Engineer: The target is a PUB domain-containing protein from Dinophyceae.

Target sequence: MAAADGGSTGVLAESLSTMGSQPWEVQEVCYGALLKLLGNVVRNPGEAKFRSIKRGNAAIKAKVLDCPGGVGLLLAAGFVEEPEVYVLPESAPLDLVQTALDQLQSHATAKSDANFRAERDAKLAKEKAIDAKLASFGGFARGVHKLGSGNTPPADVQSTDAAGSVATEPK

Starting minibinder: SDDEEDDYLASFENDEESEKLYKIAKSSVEEFYDKERKKLKSEEARLLLEDFTLPIRNALYQFFITQ

Structure prediction before any mutation:
């Protein structure tokens, strides 16, 4: 029933999705800051200083407030917006903070894994493109030629200096 | 000067040093993956290396955010 709730659960999901659409460097920093902010509340429920986040704090602003979805995550955790602070009222259920913390943690881990896979896929695609070019010169690994009918890539590479050129490798 | 420094310290204690350590450790794991991947001849072996590397990156991130 969480998807149909439309309350803080819906805001939480939308905030995570919005943060997740940001550049990795931006979202990574935001996740770290939010996990510390929310974690401090959960680990120290009697400490009033952790329930108040100054909107003018430069580090928090740069890491969380300026990241799309960051404010939404605080609101979903139960923080209330005031003119100069976001405050977690003493009446706010800590279970709501814990839920936001747990979901943020799972989301951040998934995004870190996705970023690694994206980097790996880019490296593999680059290597496959290099192998395909090498195979088209040698004609050895036909399976690498799944680029359609590019049957004269050496001519493309050598065409400017291959006026009369022959593949004269005596191999 | 005011509450701003206290809020920053409470929220981001060890943040700068932890970020440096995390980035160094992450780069080391990525460099290890990149070097070892190039030595492997089979796709199966590369998939096993990836299965090893992803949990290490995840553990480093978990360590960074739970300090």
């Amino acid at each position: 029933m969480a998807a149909a709730d439309g309350g803080s659960t819906g805001v939480l999901a939308e905030s995570l999705s919005t943060m997740g659409s940001q550049p990795w460097e931006v979202q990574e920093v935001c996740y770290g800051a939010l996990l510390k902010l929310l974690g401090n509340v959960v680990r120290n429920p009697g400490e009033a200083k952790f329930r108040s986040i100054k909107r003018g704090n430069a580090a928090i602003k740069a890491k969380v407030l300026d990241c799309p979805g960051g404010v939404g995550l605080l609101l979903a955790a139960g923080f209330v917006e005031e003119p100069e602070v976001y405050v977690l009222p003493e009446s706010a259920p800590l279970d709501l903070v814990q839920t936001a913390l747990d979901q943020l943690q799972s989301h951040a881990t998934a995004k870190s894994d996705a970023n690694f896979r994206a980097e790996r896929d880019a490296k593999l695609a680059k290597e496959k493109a290099i192998d395909a070019k090498l195979a088209s010169f040698g004609g050895f690994a036909r399976g690498v030629h799944k680029l359609g009918s590019g049957n004269t890539p050496p001519a493309d590479v050598q065409s400017t200096d291959a006026a009369g050129s022959v593949a004269t490798e005596p191999k | 000067s005011d509450d701003e420094e206290d809020d920053y310290l409470a929220s981001f204690e060890n943040d700068e040093e932890s970020e440096k350590l995390y980035k160094i450790a992450k780069s080391s794991v990525e460099e290890f993956y990149d070097k070892e991947r190039k030595k492997l001849k089979s796709e199966e072996a590369r998939l096993l290396l990836e299965d090893f590397t992803l949990p290490i990156r995840n553990a480093l991130y978990q360590f960074f955010i739970t300090q």

Analyst: All structures and binding outcomes here are computational predictions, and none has been measured.

Engineer: The first round is R57N, in the binder's third helix. What happens?

Analyst: It is expected to help, so it becomes the working design. Asn57 rests against the target's Phe116, as the arginine did, but the binder settles differently. Its Lys26 gains contact with Phe116 and a salt bridge to Glu119, while its Glu30 moves away from the like-charged Glu119 and pairs with Arg120. Binder Tyr22 loses its hydrogen bond to Glu28, and Tyr33 leaves Phe116. The shorter side chain may allow a pose with better-matched charges.

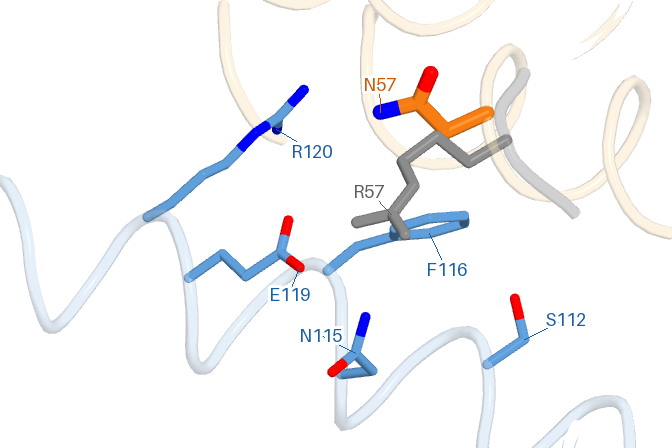
R57N near target Ser112, Phe116, Glu119 and Arg120, with the old side chain in gray, the new one in orange and target residues in blue. Throughout, dashed lines are the polar contacts of just the one model drawn; the description keeps to bonds found in a majority of the models.

Engineer: What about T53A, in the same helix?

Analyst: It scores far below the working design. Thr53 hydrogen-bonds to the target's Arg120, and with alanine there is no reliable prediction of how the binder sits. Losing the hydroxyl is a plausible cause, though I have no new contacts to check that against.

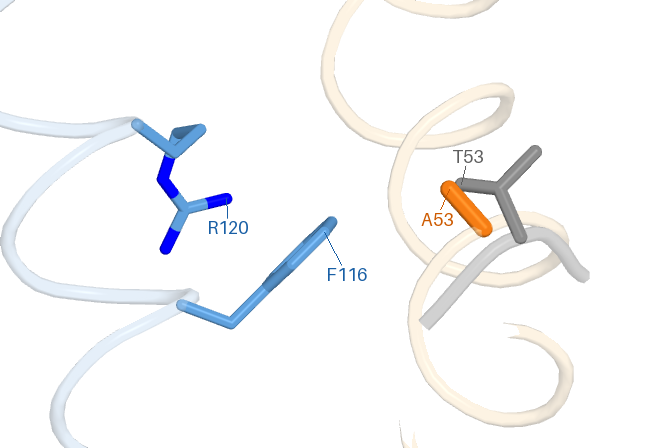
T53A beside target Phe116 and Arg120.

Engineer: And D34V, in the second helix?

Analyst: The modelled interaction gets much stronger, and this swap is carried forward. Asp34 formed a salt bridge with the target's Lys123, whereas valine nestles against Lys123, Leu124 and Glu127. Lysine and glutamate have hydrocarbon stems, so together with the leucine they probably offer a surface that suits a small nonpolar group.

The pose also moves. Binder Ser27 gains a hydrogen bond to Lys123, Val29 and Glu30 meet Phe116, and Glu50 escapes the like-charged Asp121. The salt bridges from binder Glu30 to Arg120 and from binder Arg37 to Glu127 are given up, so the gain may reflect the whole rearrangement.

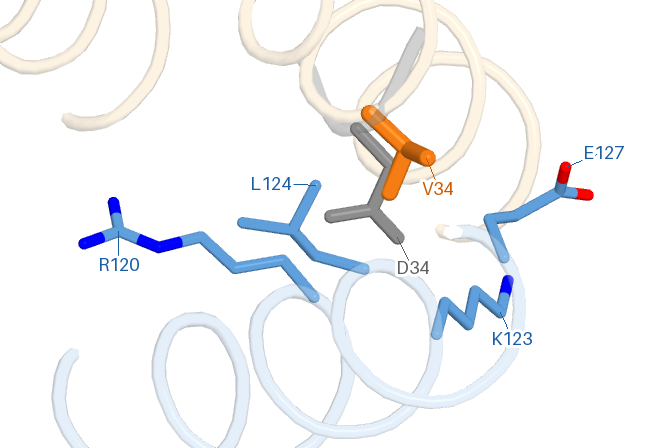
D34V with target Arg120, Lys123, Leu124 and Glu127, the old binder overlaid on the new pose.

Engineer: How does E50D do, in the third helix?

Analyst: It is a far poorer predicted binder. Glu50 forms salt bridges with the target's Arg117 and Arg120, while aspartate manages only a backbone hydrogen bond with Arg120. Binder Tyr33 picks up Leu124 and Thr53 regains a hydrogen bond to Arg120, but Glu30 comes off Arg120 and Lys38 off Leu124. Aspartate has the same charge and is one carbon shorter, which suggests that reach matters.

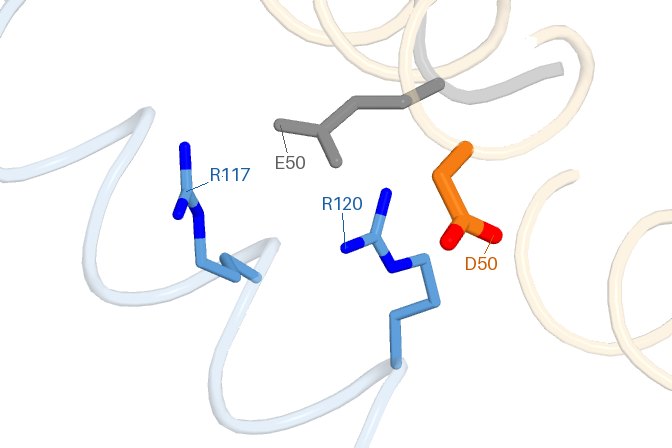
E50D facing target Arg117 and Arg120.

Engineer: Further along that helix, what does N58R do?

Analyst: It scores above the working design and joins the swaps we keep. Asn58 only grazed the target's Thr109 and Asp113. Arginine lies against both and makes a salt bridge with Asp113. Its length and positive charge seem to turn a marginal contact into a useful one.

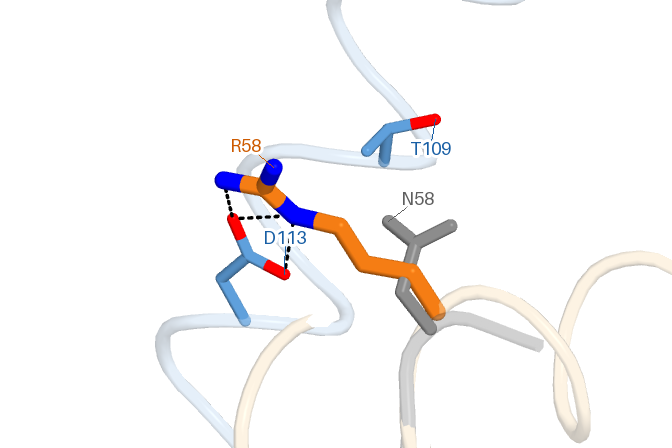
N58R alongside target Thr109 and Asp113.

Engineer: What is the prediction for K41F, in a binder loop?

Analyst: It is expected to hurt badly. Lys41 has no lasting contact with the target, yet the phenylalanine variant yields no trustworthy binding pose. The contacts don't explain this one.

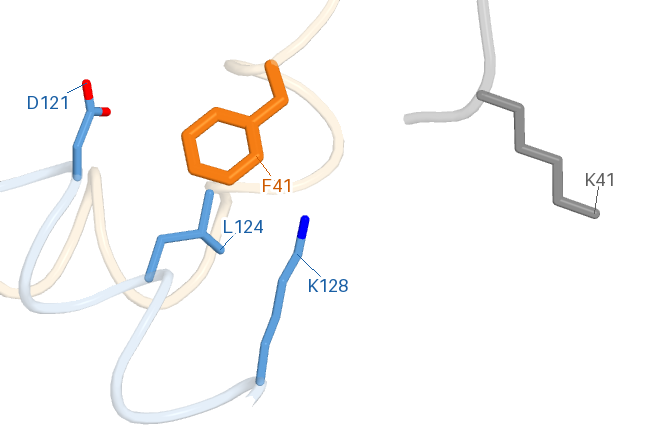
K41F overlaid on the earlier design's pose, near target Asp121, Leu124 and Lys128.

Engineer: How about I65L, near the end of the third helix?

Analyst: It scores about level, so Ile65 stays. Either side chain sits against the target's Leu35. They are nonpolar and equal in size, and this contact appears indifferent to where the chain branches.

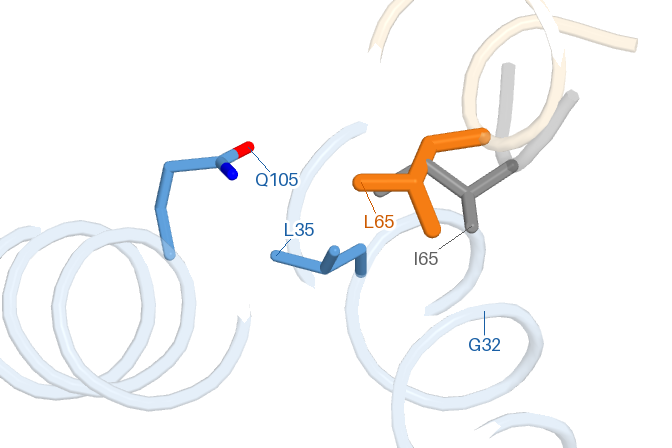
I65L with target Gly32, Leu35 and Gln105.

Engineer: And next door, F64Y?

Analyst: The modelled interaction hardly changes, and we keep Phe64. Both rings lean on the target's Glu28, and tyrosine adds a hydrogen bond to it. That bond may merely replace the ones both groups would otherwise make with water.

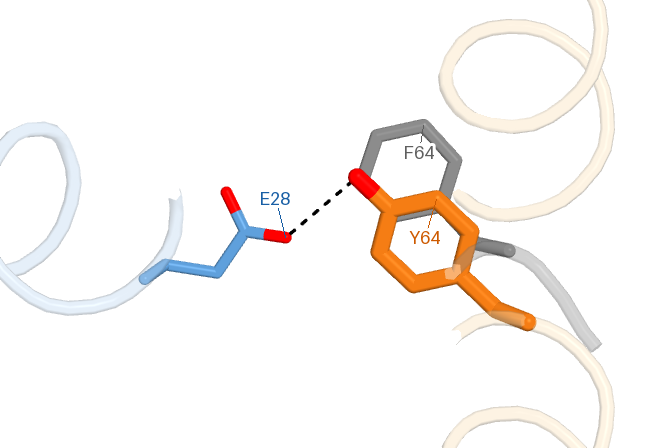
F64Y next to target Glu28.

Engineer: What comes of K38L, in the second helix?

Analyst: Predicted binding gets much weaker. Lys38 lies along the target's Leu124 and Glu127 and forms a salt bridge with the latter. With leucine, the binder's placement becomes uncertain. Lysine offers both a nonpolar stem and a charged tip, and I would infer that the nonpolar part alone is not enough here.

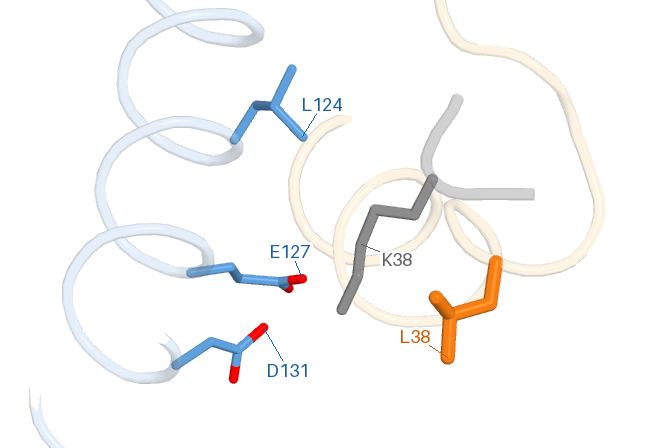
K38L overlaid on the earlier design's pose, with target Leu124, Glu127 and Asp131.

Engineer: What about E13R, in the loop after the first helix?

Analyst: It is expected to make little difference and is not kept. Glutamate and arginine both just skim the target's Ala59 and Lys63. The position is probably too loosely engaged for even a charge reversal to register.

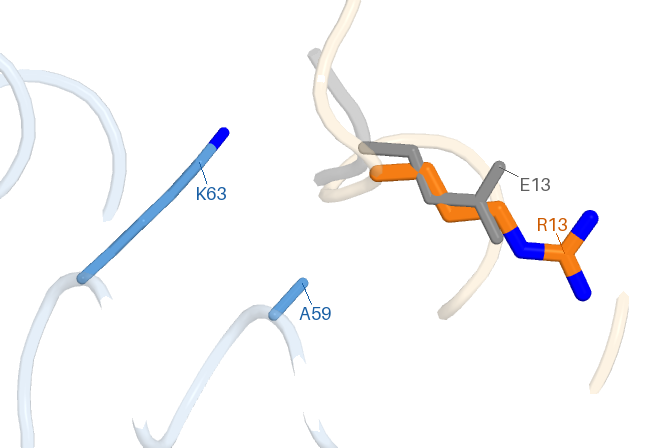
E13R near target Ala59 and Lys63.

Engineer: How does Y61V fare, in the third helix?

Analyst: It scores about the same as the working design, which keeps Tyr61. The tyrosine contacts the target's Trp24, Ala108 and Ser112, whereas valine only brushes Ser112. Binder Lys26 also loses Phe116 and Glu119, and Ile65 loses Leu35. In exchange, binder Tyr8 meets Asn40 and Tyr22 hydrogen-bonds to Glu28. Those gains may offset the losses, so a well-packed ring is not necessarily indispensable.

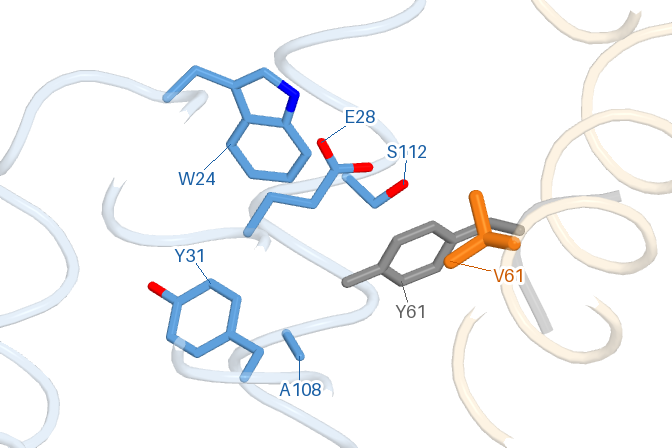
Y61V among target Trp24, Glu28, Tyr31, Ala108 and Ser112.

Engineer: Back at binder position 50, what does E50P do?

Analyst: It scores far below the working design. No dependable pose emerges once Glu50 and its salt bridges to the target's Arg117 and Arg120 are gone. Proline can also disturb a helix, but since aspartate fares badly too, the simplest reading is that this spot needs a long acidic side chain.

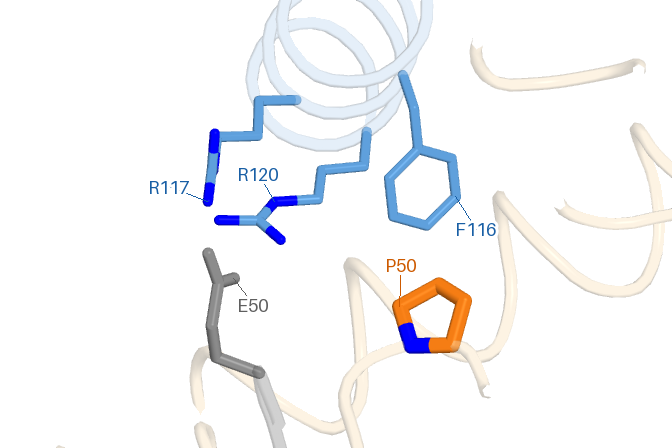
E50P overlaid on the earlier design's pose, with target Phe116, Arg117 and Arg120.

Engineer: And E30D, in the second helix?

Analyst: The modelled interaction weakens sharply. Glu30 fits against the target's Phe116, Glu119, Arg120 and Lys123 and makes a salt bridge with Lys123, at the price of lying near Glu119's negative charge. Aspartate keeps only that unfavorable closeness. Binder Lys26 and Ser27 lose their hydrogen bonds to Asn115 and Lys123, and Val29 leaves Phe116. Glutamate's extra carbon seems to support this whole stretch of the interface.

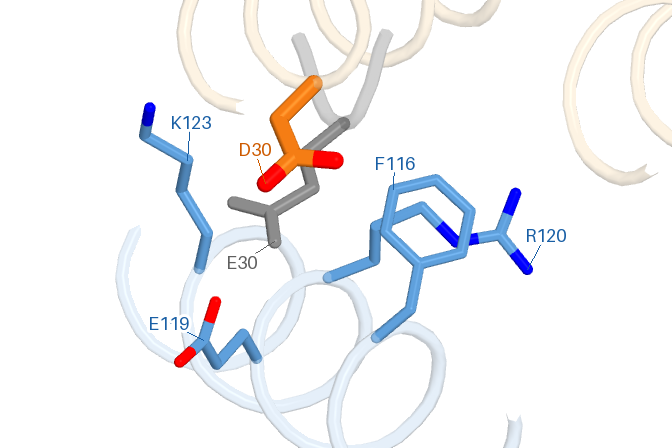
E30D with target Phe116, Glu119, Arg120 and Lys123.

Engineer: What happens with N14E, in the loop after the first helix?

Analyst: Predicted binding is essentially unchanged, so Asn14 remains. The asparagine hydrogen-bonds to the target's Lys63, while glutamate makes only glancing contact with it. Opposite charges on nearby residues don't guarantee a salt bridge, and the original hydrogen bond appears to contribute little.

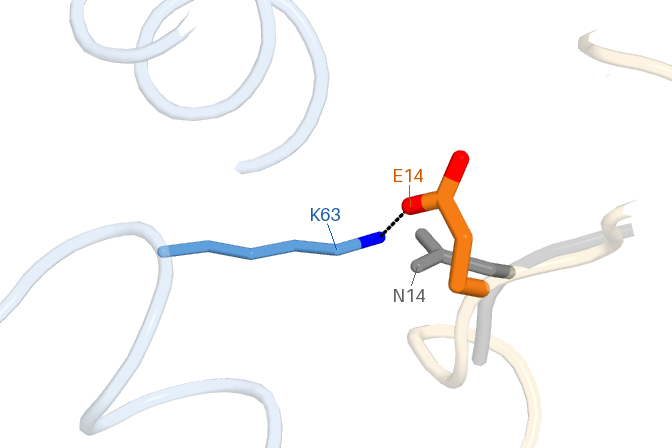
N14E beside target Lys63.

Engineer: How about L9I, in the first helix itself?

Analyst: It is neither a better nor a poorer predicted binder, and Leu9 stays. Leucine lightly touches the target's Asn57 and Ile60, while isoleucine rests on Lys54 instead. Elsewhere, binder Lys26 loses contact with Phe116. Neither change has an evident net effect.

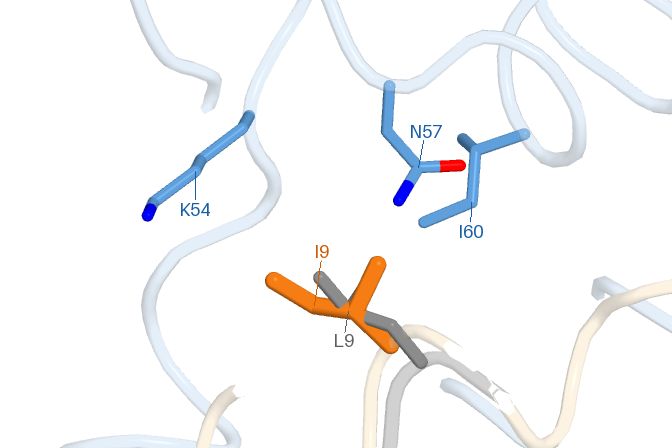
L9I near target Lys54, Asn57 and Ile60.

Engineer: What does Y33V do, in the second helix?

Analyst: It is expected to hurt a great deal. Tyr33 lies against the target's Arg120, but valine contacts Leu124 instead. Binder Glu30 also comes off Arg120, and Lys26 and Ser27 lose their hydrogen bonds to Asn115 and Lys123. New contacts from binder Arg37 to Lys128, and from Glu50 to Leu124 and through a backbone hydrogen bond to Arg120, don't make up for it. A broad aromatic ring is a good partner for arginine and may keep this helix aligned.

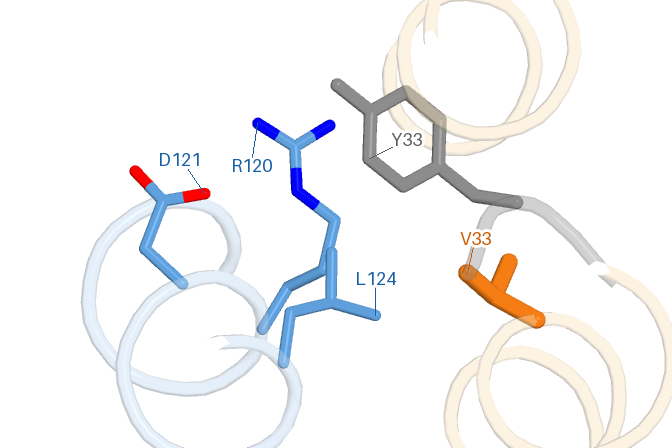
Y33V with target Arg120, Asp121 and Leu124.

Engineer: One helical turn along, what about R37V?

Analyst: It scores on a par with the working design, so we leave Arg37 in place. Both residues pack against the target's Leu124. The arginine's salt bridge to Glu127 already disappeared with D34V, so its remaining job is probably nonpolar contact, which valine can also supply.

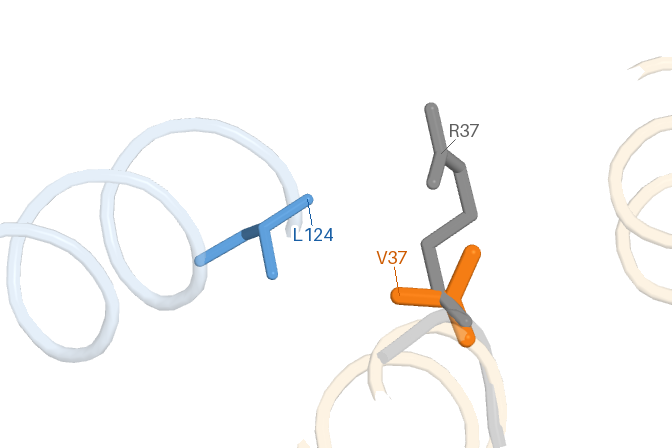
R37V next to target Leu124.

Engineer: And Y33P?

Analyst: It is a much poorer predicted binder. The ring that covers the target's Arg120 is removed, and the variant cannot be placed with any confidence. Proline may kink the helix, but the valine result suggests that losing tyrosine is costly in itself.

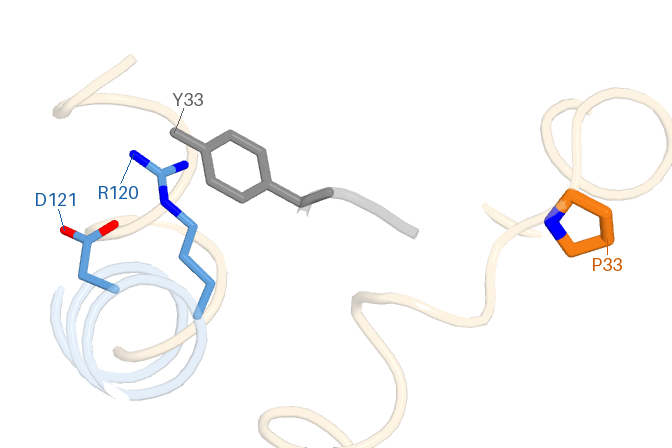
Y33P overlaid on the earlier design's pose, near target Arg120 and Asp121.

Engineer: What is the outcome for E5K, in the first helix?

Analyst: The modelled interaction stays about as strong, and Glu5 is retained. The glutamate packs against the target's Lys54 and forms a salt bridge with it. Lysine loses that pairing but touches both Ser52 and Lys54. Binder Tyr8 gains contact with Asn40 and Tyr22 a hydrogen bond to Glu28, while Lys26 leaves Phe116. The salt bridge is either minor or compensated by these shifts.

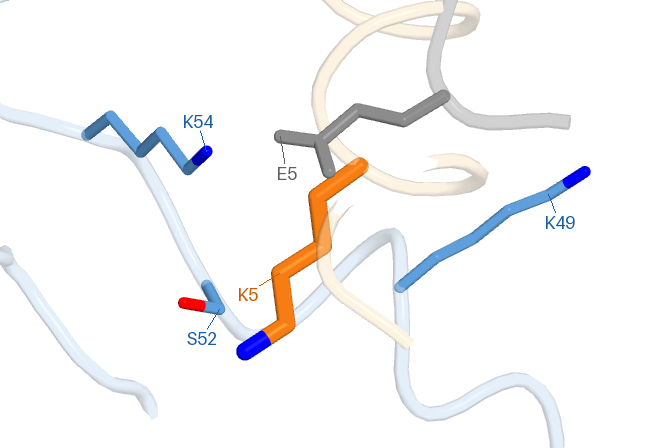
E5K with target Lys49, Ser52 and Lys54.

Engineer: Which design comes out best overall?

Analyst: The one carrying R57N+D34V+N58R. It is a far better predicted binder than the starting design, and its interface is modelled with confidence.

Final sequence: SDDEEDDYLASFENDEESEKLYKIAKSSVEEFYVKERKKLKSEEARLLLEDFTLPINRALYQFFITQ

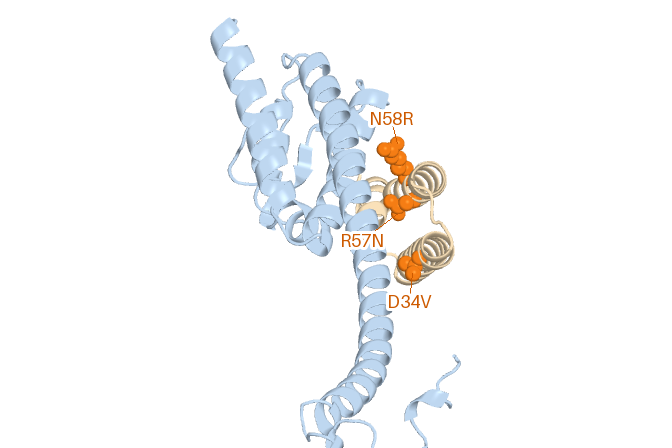
The whole final complex, with the target in pale blue, the binder in pale orange and the side chains that differ from the start as orange spheres.

Engineer: So what does this target want from a binder?

Analyst: The predictions favor a close fit to the target's helical stretch from Asp113 to Glu127, with Arg120 at its center. On the binder, that means glutamates long enough to reach their partners: Glu50 for Arg117 and Arg120, and Glu30 for Lys123. It also means an aromatic ring at position 33 against Arg120, a small nonpolar valine at 34 beside Leu124, and long positive side chains at 38 and 58 for Glu127 and Asp113. At 57, asparagine is preferred to arginine, and in the final pose it touches Phe116 and hydrogen-bonds to Ser112.

Binder Phe12 also sits among the target's Ala33, Lys36, Leu37 and Ile60, but no round tests it. Binder positions 5, 9, 13, 14, 37, 61, 64 and 65 each tolerate the one swap tried, without a predicted gain.

The predictions argue against shortening Glu30 or Glu50, removing the ring of Tyr33 or the charge of Lys38, and putting proline at 33 or 50. They also favor keeping Thr53 and Lys41, even though neither has a steady target contact in the final design.